# An antibody Fv against the N-terminal part of YpqP

The target is the N-terminal part of YpqP, a Bacillus capsular polysaccharide biosynthesis enzyme: MPKQQAVELKPFFHDKTVLVTGGTGSIGSQIVKRLLLLTPKEVIVFSKDDSKQYVMKQKYADEKRLSFVLGDVRDYRRVNQVMKGVDIVFHAAALKQVPTCEDHPFEAIQTNLIGGQNVAEAALLQEVTHVINISTDKTVFLDMNDKTNKKKGLF

The starting antibody Fv has these variable domains: VH: QVQLVQSGAEVRKPGASVTVSCKTSGYTFTNYLIVWVRQAPGQGLEWMGVIYPLTGYAYFAQKFKGRVTLTRDTSTSTVFMELSSLRSDDTAIYYCARDGGSAIQRLFGLRFGFWGQGTLVTVSS VL: DIVMTQSPLSLPVTPGEAASISCRSSQSLLFIAPLNLLDWYLQKPGQSPQLLIYLASNRATGVPHRFSGSGSGTEFTLKISRVEAEDVGVYYCMQSLDDYTFGQGTKVEIK

This is the structural model for those sequences.
């Protein structure tokens, strides 16, 4: 059996509200483009560069599902506000490493980066169901409701 | 067993339209994207567009916007590619192909592991 | 648009020889390290393309170990350690970072 068939996920992103931190960066913007194909209810770009957001707004002028919020992941209050009503988070702002411990979701996201810690804490508070943590060397998929919180490898 | 079976060869005159079907089996139709790729005689491969069968949402290569339409029928697990305003340089073999991964995995590059047999479309005056 | 350039475009080989095909992209295909969004396809005479290598270096299911992929960023290589008669056809690289773009193809044939 092909391994891909054993992991058939039904419409995972369909009708979901998805937040992409760092969504105007090279990785984040490609994630946004791919997400929109999967018919989400809304995609929220959270980033700090207003010039890049302006360019991206013009590119997606007719896209009603895409919204933009200026903010910095190091600002916990801002992160918590933007996560209200969010189902899934892509954290695409830079992280330097991914923890290998899977005993606790908070510990798996806890790195030394203030932004990653803020995303994890806000996601728990706002009852986000999934966080996909993207770094320069690894991608970690976390089911916030799975207490084992085993890494669901994309690779 | 995953299969993509395409409709038969077509001949058209310039200015007409053509529809090629791609009937799928052996997997859950709505869980995977379907792409269309063409190959002109003696030439390489060229991507045309992609459809998400769950919703019918489609996205097209810039070269083909305005001329290509992708639709599907979930009751028959079939995707349809229509190309309008045909020109002689649209003569090609047209392929459908399935994305090889789940929705989340396709964000990270699982690629076209299953292809239809191809449909020759000939446009001649 | 990302341009994919293959070399050589024609590669005559003797069965049992090694073969090497290069693919260069106009910009880096490194998406999220270590992932390079570069695939290799083989189209045998009269057939549909078949996936050989995905994410630069991973063999697709059923692909013989004589096929290997390597490279990162803008430079990628497909190697066939010992070419067999069934390996003839046209090899394409494809980037999937921004839409989908194929290289021009490399025709491998028995001399």
């Amino acid at each position: 059996m092909p391994k891909q068939q054993a992991v058939e996920l039904k419409p995972f992103f369909h009708d979901k509200t998805v937040l992409v931190t760092g969504g105007t960066g090279s990785i984040g913007s490609q994630i946004v483009k791919r997400l929109l194909l999967l018919t989400p209810k809304e995609v929220i770009v959270f980033s700090k560069d207003d010039s890049k957001q302006y360019v991206m707004k013009q590119k997606y002028a007719d896209e009603k599902r895409l919204s933009f919020v200026l903010g910095d992941v190091r600002d916990y209050r801002r992160v918590n506000q933007v996560m209200k009503g969010v189902d899934i988070v892509f954290h695409a702002a830079a992280l330097k490493q991914v923890p290998t411990c899977e005993d606790h979701p908070f510990e798996a996201i806890q790195t030394n980066l203030i932004g990653g810690q803020n995303v994890a804490e806000a996601a728990l508070l706002q009852e986000v169901t999934h966080v996909i943590n993207i770094s320069t060397d690894k991608t970690v998929f976390l089911d916030m409701n799975d207490k084992t919180n085993k890494k669901k490898g994309l690779f | 067993q995953v299969q993509l079976v395409q409709s038969g060869a077509e001949v058209r005159k310039p200015g007409a339209s053509v529809t090629v079907s791609c009937k799928t089996s052996g997997y859950t139709f709505t869980n995977y994207l379907i792409v269309w790729v063409r190959q002109a005689p003696g030439q390489g491969l060229e991507w045309m567009g992609v459809i998400y069968p769950l919703t019918g949402y489609a996205y097209f290569a810039q070269k083909f916007k305005g001329r290509v339409t992708l639709t599907r029928d979930t009751s028959t697990s079939t995707v349809f590619m229509e190309l309008s305003s045909l020109r002689s340089d649209d003569t090609a073999i047209y392929y459908c192909a399935r994305d090889g991964g789940s929705a989340i995995q396709r964000l990270f590059g699982l690629r076209f592991g299953f292809w239809g047999q191809g449909t020759l479309v000939t446009v001649s005056s | 648009d990302i341009v994919m350039t293959q070399s050589p475009l024609s590669l005559p080989v003797t069965p049992g020889e090694a073969a090497s095909i290069s693919c260069r992209s106009s910009q880096s295909l490194l998406f999220i390290a270590p992932l390079n969004l570069l695939d290799w396809y083989l189209q045998k005479p009269g057939q549909s393309p078949q996936l050989l290598i995905y994410l630069a270096s991973n063999r697709a299911t059923g692909v013989p170990h004589r096929f290997s992929g390597s490279g990162s960023g803008t430079e990628f290589t497909l190697k066939i350690s010992r070419v067999e008669a069934e390996d003839v056809g046209v090899y394409y690289c494809m980037q999937s970072l921004d839409d989908y773009t194929f290289g021009q193809g490399t025709k491998v044939e028995i001399k």

Antibody residues are marked HC (heavy chain) or LC (light chain) and numbered sequentially along each chain. Unmarked residues belong to the target.

The site centres on a target helix running from about Ser26 to Leu37. HC CDR2 covers its far end and the adjoining Leu38 and Thr39, HC CDR3 reaches hydrophobic residues including Phe13 and Phe90, and the LC loops meet Ile27, Gln30, Lys33 and Arg34.

All structures and changes in binding described here come from computation, not experiment. Each design is built on, and compared with, the best so far, called the parent.

## HC CDR3 and the target's N-terminal loop

The first mutation is HC Ser102→Thr, where the serine rests against Leu9. Compared with the parent, it produces tighter predicted binding. The threonine contacts Pro11 and Leu38, and its backbone hydrogen-bonds to that of Phe12. The added methyl group probably suits these nonpolar neighbours. This design becomes the parent.

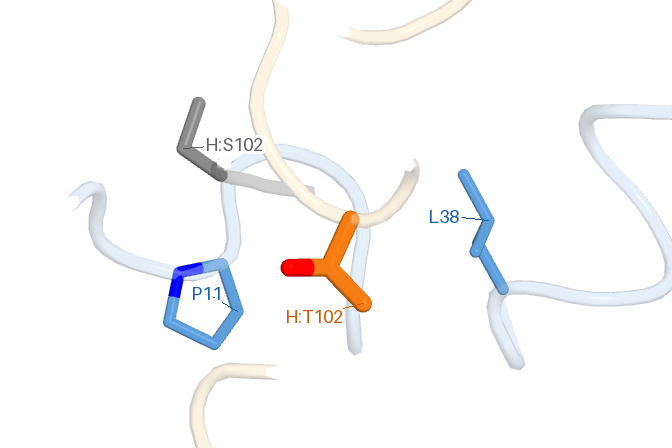
HC Ser102→Thr beside Pro11 and Leu38, with the old side chain gray, the new one orange and target residues blue. Dashes in these pictures mark polar contacts in a single prediction; the text counts only contacts that most of the models share.

## HC CDR2 and the surrounding loops

The next design pairs HC Tyr52→Leu with LC Tyr54→Phe. The HC tyrosine lies against Leu38 and Thr39, while the LC tyrosine, in the framework, has no consistent target contact. Carrying both, the antibody is predicted to bind far worse than the parent, and both are dropped. No reliable bound arrangement emerges. Losing the HC ring is the likelier cause, though the pair cannot be separated.

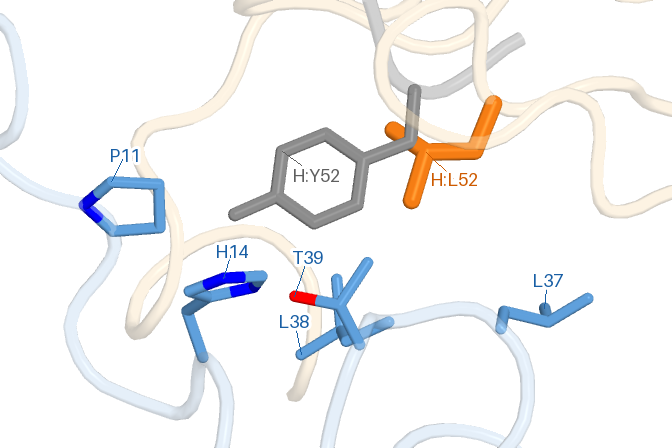
HC Tyr52→Leu near Leu37, Leu38 and Thr39.

HC Tyr57→Glu comes with LC Asp98→Trp. The tyrosine covers Leu37 and Thr39, and the aspartate forms a salt bridge with Lys33. Together they are likely a large setback, so the parent stays. The complex cannot be modelled with confidence. Putting a charge beside a leucine and removing a salt bridge could each be costly.

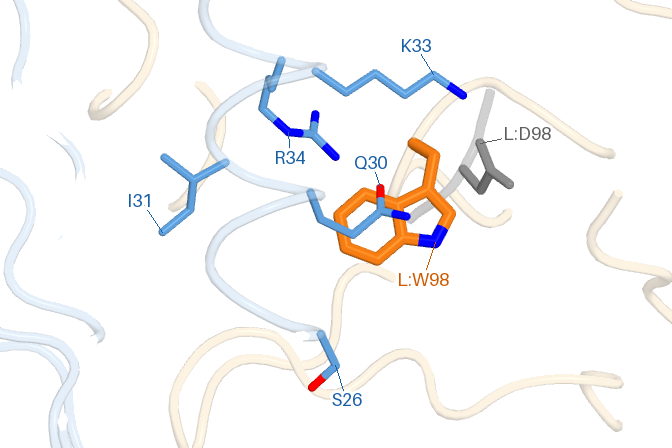
LC Asp98→Trp near Gln30, Lys33 and Arg34, overlaid on the parent's pose.

HC Leu54→Ser and HC Gln105→Arg replace residues touching His14 and Leu9, respectively. Their predicted effect is to weaken binding greatly, and neither is kept. The antibody's placement becomes uncertain. Serine offers less surface to His14, and arginine brings charge near a leucine, but either explanation is conjecture.

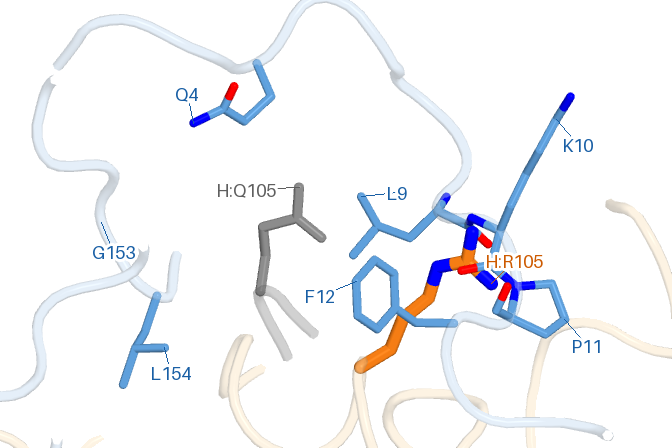
HC Gln105→Arg near Leu9, Lys10 and Pro11, overlaid on the parent's pose.

HC Tyr27→Phe alters a residue that only grazes Glu8, while HC Tyr57→Lys replaces the ring over Leu37 and Thr39. The pair produces much looser predicted binding than the parent and is discarded. Again there is no dependable model of the complex. Both charged replacements of HC Tyr57 fare badly, suggesting that this spot prefers an uncharged ring, although neither is tested alone.

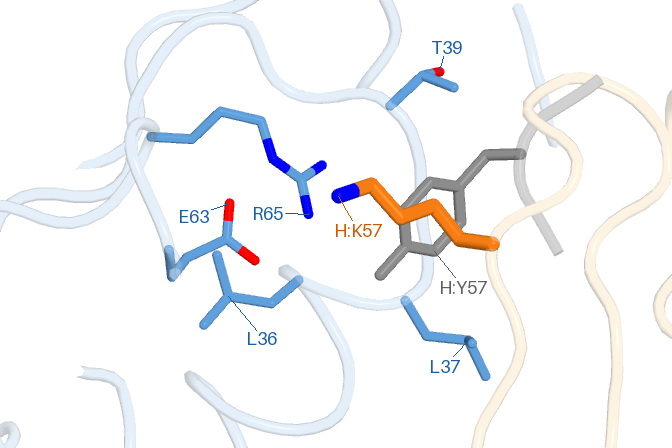
HC Tyr57→Lys near Leu37, Thr39 and Arg65.

## HC CDR3 at Phe13 and Phe90

HC Leu107→Asp changes a leucine that nestles against Phe13, Phe90 and Arg34, with a backbone hydrogen bond to the arginine. Carrying it, the antibody is expected to bind far worse than the parent, which stands. No trustworthy pose is found. Aspartate might seem a good partner for Arg34, but burying a carboxylate beside phenylalanines probably costs more than that pairing could repay.

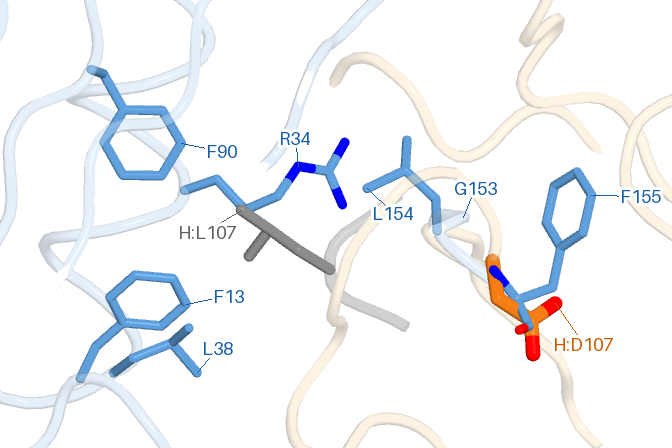
HC Leu107→Asp near Phe13, Arg34 and Phe90, overlaid on the parent's pose.

HC Leu107→Thr changes the same leucine, alongside LC Leu55→Tyr at a position without stable target contact. This combination is likely a major setback and is not carried forward. Its bound geometry is unresolved. Threonine may be too short and polar for the aromatic patch, though the LC mutation could also contribute.

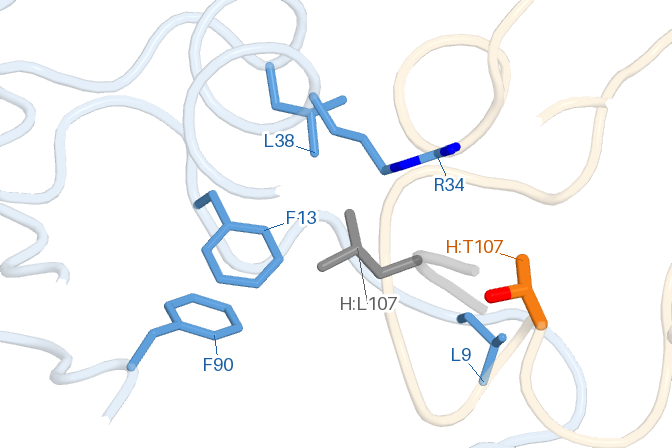
HC Leu107→Thr near Phe13, Arg34 and Phe90, overlaid on the parent's pose.

## HC CDR2 at His14

HC Leu54→His replaces, on its own, the leucine lying against His14. Its computed effect is to weaken binding sharply, and the leucine stays. The histidine keeps the contact and even adds a hydrogen bond to His14, but HC Thr28 loses its hydrogen bonds to Glu8, and HC Thr102 its backbone bond to Phe12. A polar residue here may unsettle the neighbouring loops, so a new hydrogen bond need not be a net gain.

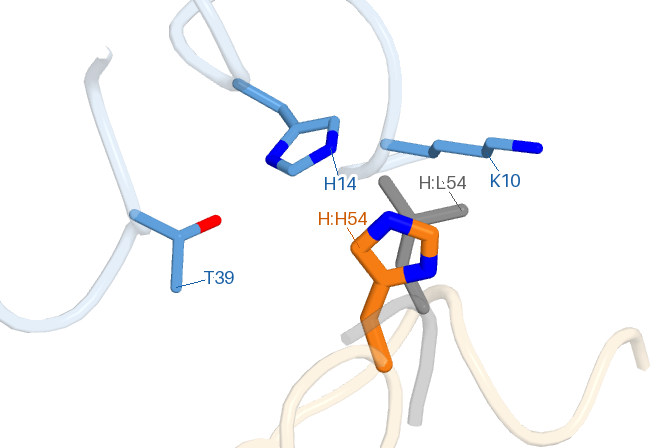
HC Leu54→His beside Lys10, His14 and Thr39.

## The CDR3 loops along the target helix

LC Leu97→Tyr changes a residue that only brushes Gln30 and Arg34. Compared with the parent, it produces tighter predicted binding. The tyrosine settles against Gln30, and its backbone hydrogen-bonds to Arg34. Firmer anchoring of the loop to the helix plausibly explains the gain. This design becomes the parent.

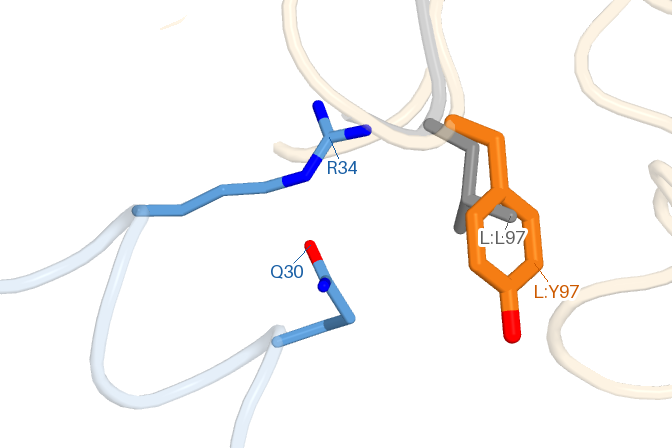
LC Leu97→Tyr beside Gln30 and Arg34.

HC Arg111→Lys is combined with LC Ser96→Asn. The arginine sits close to the like-charged Arg34, to which the serine's backbone hydrogen-bonds. Carrying both, the antibody is predicted to bind worse than the parent, and both are set aside. The lysine makes no lasting target contact and the backbone bond survives, so the local changes do not explain the decline. Elsewhere, some HC contacts form while others, with Glu8 and Pro11, disappear.

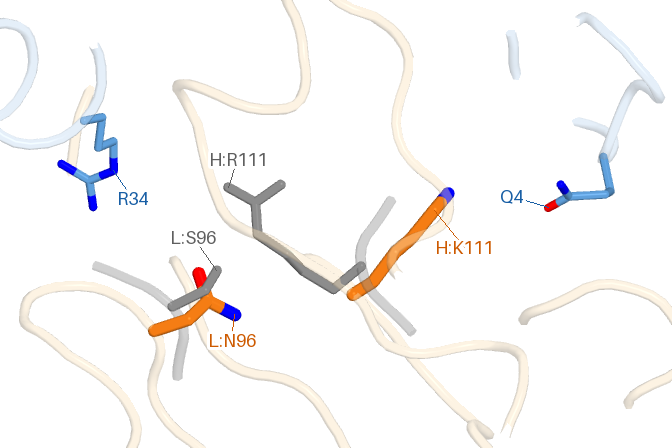
HC Arg111→Lys and LC Ser96→Asn, shown with Gln4 and Arg34.

## The HC loops around Leu38

HC Tyr52→Gly removes the side chain lying on Leu38 and Thr39. It is likely a large setback, and the tyrosine is retained. Glycine manages only a glancing contact with Leu37, while HC Leu33 loses Leu38 and HC Tyr57 loses Thr39. Together with the earlier leucine variant, this suggests that the broad ring both covers the target and positions its neighbours.

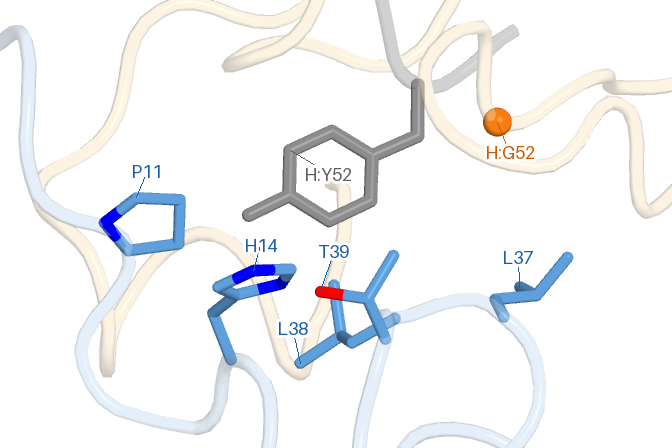
HC Tyr52→Gly near Leu37, Leu38 and Thr39.

HC Leu107→Asp is now applied to the parent containing LC Tyr97, where the leucine still touches Phe13 and Phe90 and hydrogen-bonds to Arg34 through its backbone. The predicted effect is again to weaken binding severely, leaving the parent unchanged. No credible complex results, which reinforces the inference that this position needs a hydrophobic side chain.

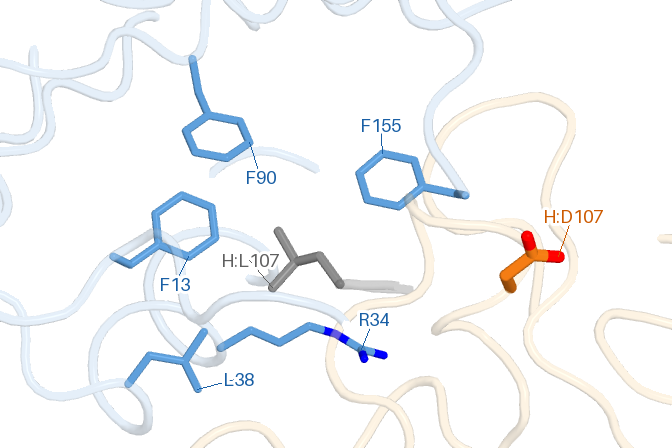
HC Leu107→Asp near Phe13, Arg34 and Phe90, overlaid on the updated parent's pose.

## The LC loops around Gln30

HC Arg106→Glu accompanies LC Phe31→Val. The arginine touches Leu9, and the phenylalanine lies on Ile27 and Gln30. The pair produces tighter predicted binding and becomes the parent.

The antibody shifts on the target. The valine keeps the ring's partners and adds a backbone hydrogen bond to Ser26, while the glutamate has no persistent contact. HC Leu33 and HC Tyr59 gain contact with Leu37, and HC Tyr57 hydrogen-bonds to Arg65, although HC Thr28 lets go of Glu8. The smaller valine may allow a closer approach, and the charge reversal may suit a site rich in basic residues, but neither mutation can be credited alone.

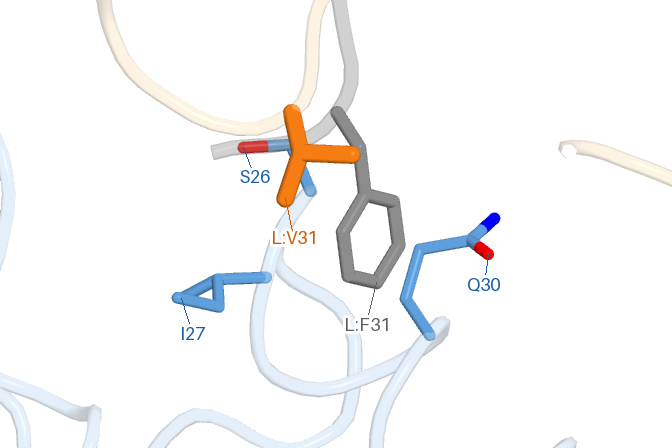
LC Phe31→Val beside Ser26, Ile27 and Gln30, with the old antibody overlaid on the new pose.

LC Tyr97→Lys replaces a tyrosine that now both leans on Gln30 and hydrogen-bonds to it through the backbone. Carrying it, the antibody is predicted to bind about as well as the parent, so tyrosine stays. Lysine keeps the backbone bond but loses the side-chain contact, suggesting that the bond matters more than the ring.

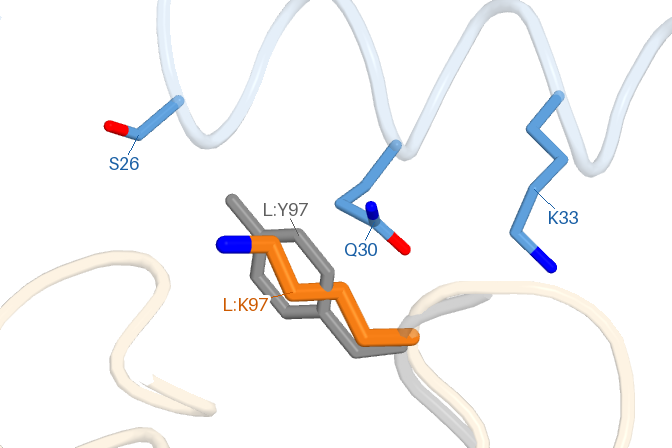
LC Tyr97→Lys near Ser26, Gln30 and Lys33.

LC Tyr97→Pro changes the same Gln30-bound tyrosine. It is likely a setback and is not adopted. Proline touches Gln30 but loses the backbone bond. The antibody shifts, and HC Gly100 and HC Gly101 lose their backbone bonds to Arg34. Proline's constrained backbone probably disturbs the way the loop meets the helix.

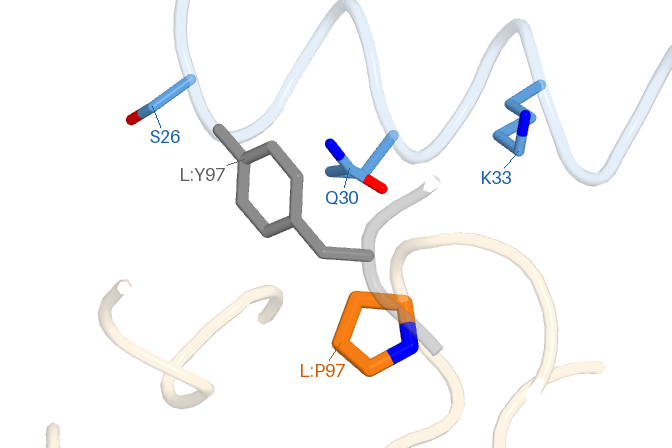
LC Tyr97→Pro near Ser26, Gln30 and Lys33.

## What this target wants

The best design carries HC Ser102→Thr, HC Arg106→Glu, LC Phe31→Val and LC Leu97→Tyr. It is predicted to bind far better than the starting antibody, with a confidently modelled interface.

Its sequence is: VH: QVQLVQSGAEVRKPGASVTVSCKTSGYTFTNYLIVWVRQAPGQGLEWMGVIYPLTGYAYFAQKFKGRVTLTRDTSTSTVFMELSSLRSDDTAIYYCARDGGTAIQELFGLRFGFWGQGTLVTVSS VL: DIVMTQSPLSLPVTPGEAASISCRSSQSLLVIAPLNLLDWYLQKPGQSPQLLIYLASNRATGVPHRFSGSGSGTEFTLKISRVEAEDVGVYYCMQSYDDYTFGQGTKVEIK

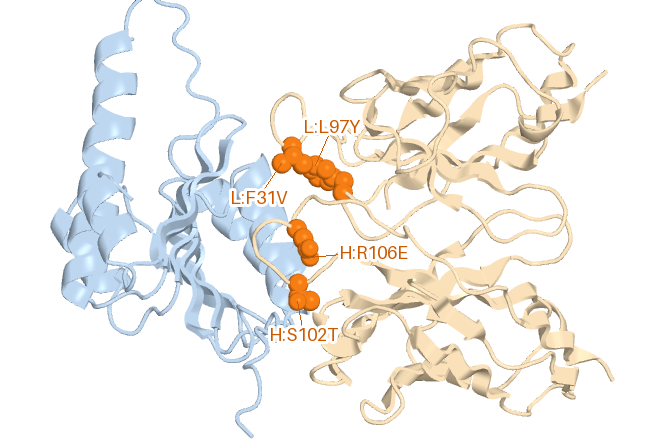
The final complex, with the target pale blue, the antibody pale orange and the mutated side chains as orange spheres.

The predictions favor hydrophobic side chains on HC CDR3, with HC Leu107 against Phe90 and the small HC Thr102 against Leu38. HC Ile104, never varied, also reaches Phe12, Phe13, Phe90, Ile132 and Phe141. In HC CDR2, they favor the rings of HC Tyr52 and HC Tyr57 over Leu37, Leu38 and Thr39, and the nonpolar HC Leu54 beside His14.

Along the helix, they favor LC loops that can make backbone hydrogen bonds, with tyrosine or lysine at LC position 97 and valine at LC position 31, the latter tested only with HC Glu106. Acidic residues meet the target's positive charges in the final model, HC Asp99 pairing with Arg34 and LC Asp98 with Lys59.

The predictions argue against charged or small polar residues at HC position 107, polar residues at HC position 54, loss of either of those HC CDR2 rings, and proline at LC position 97.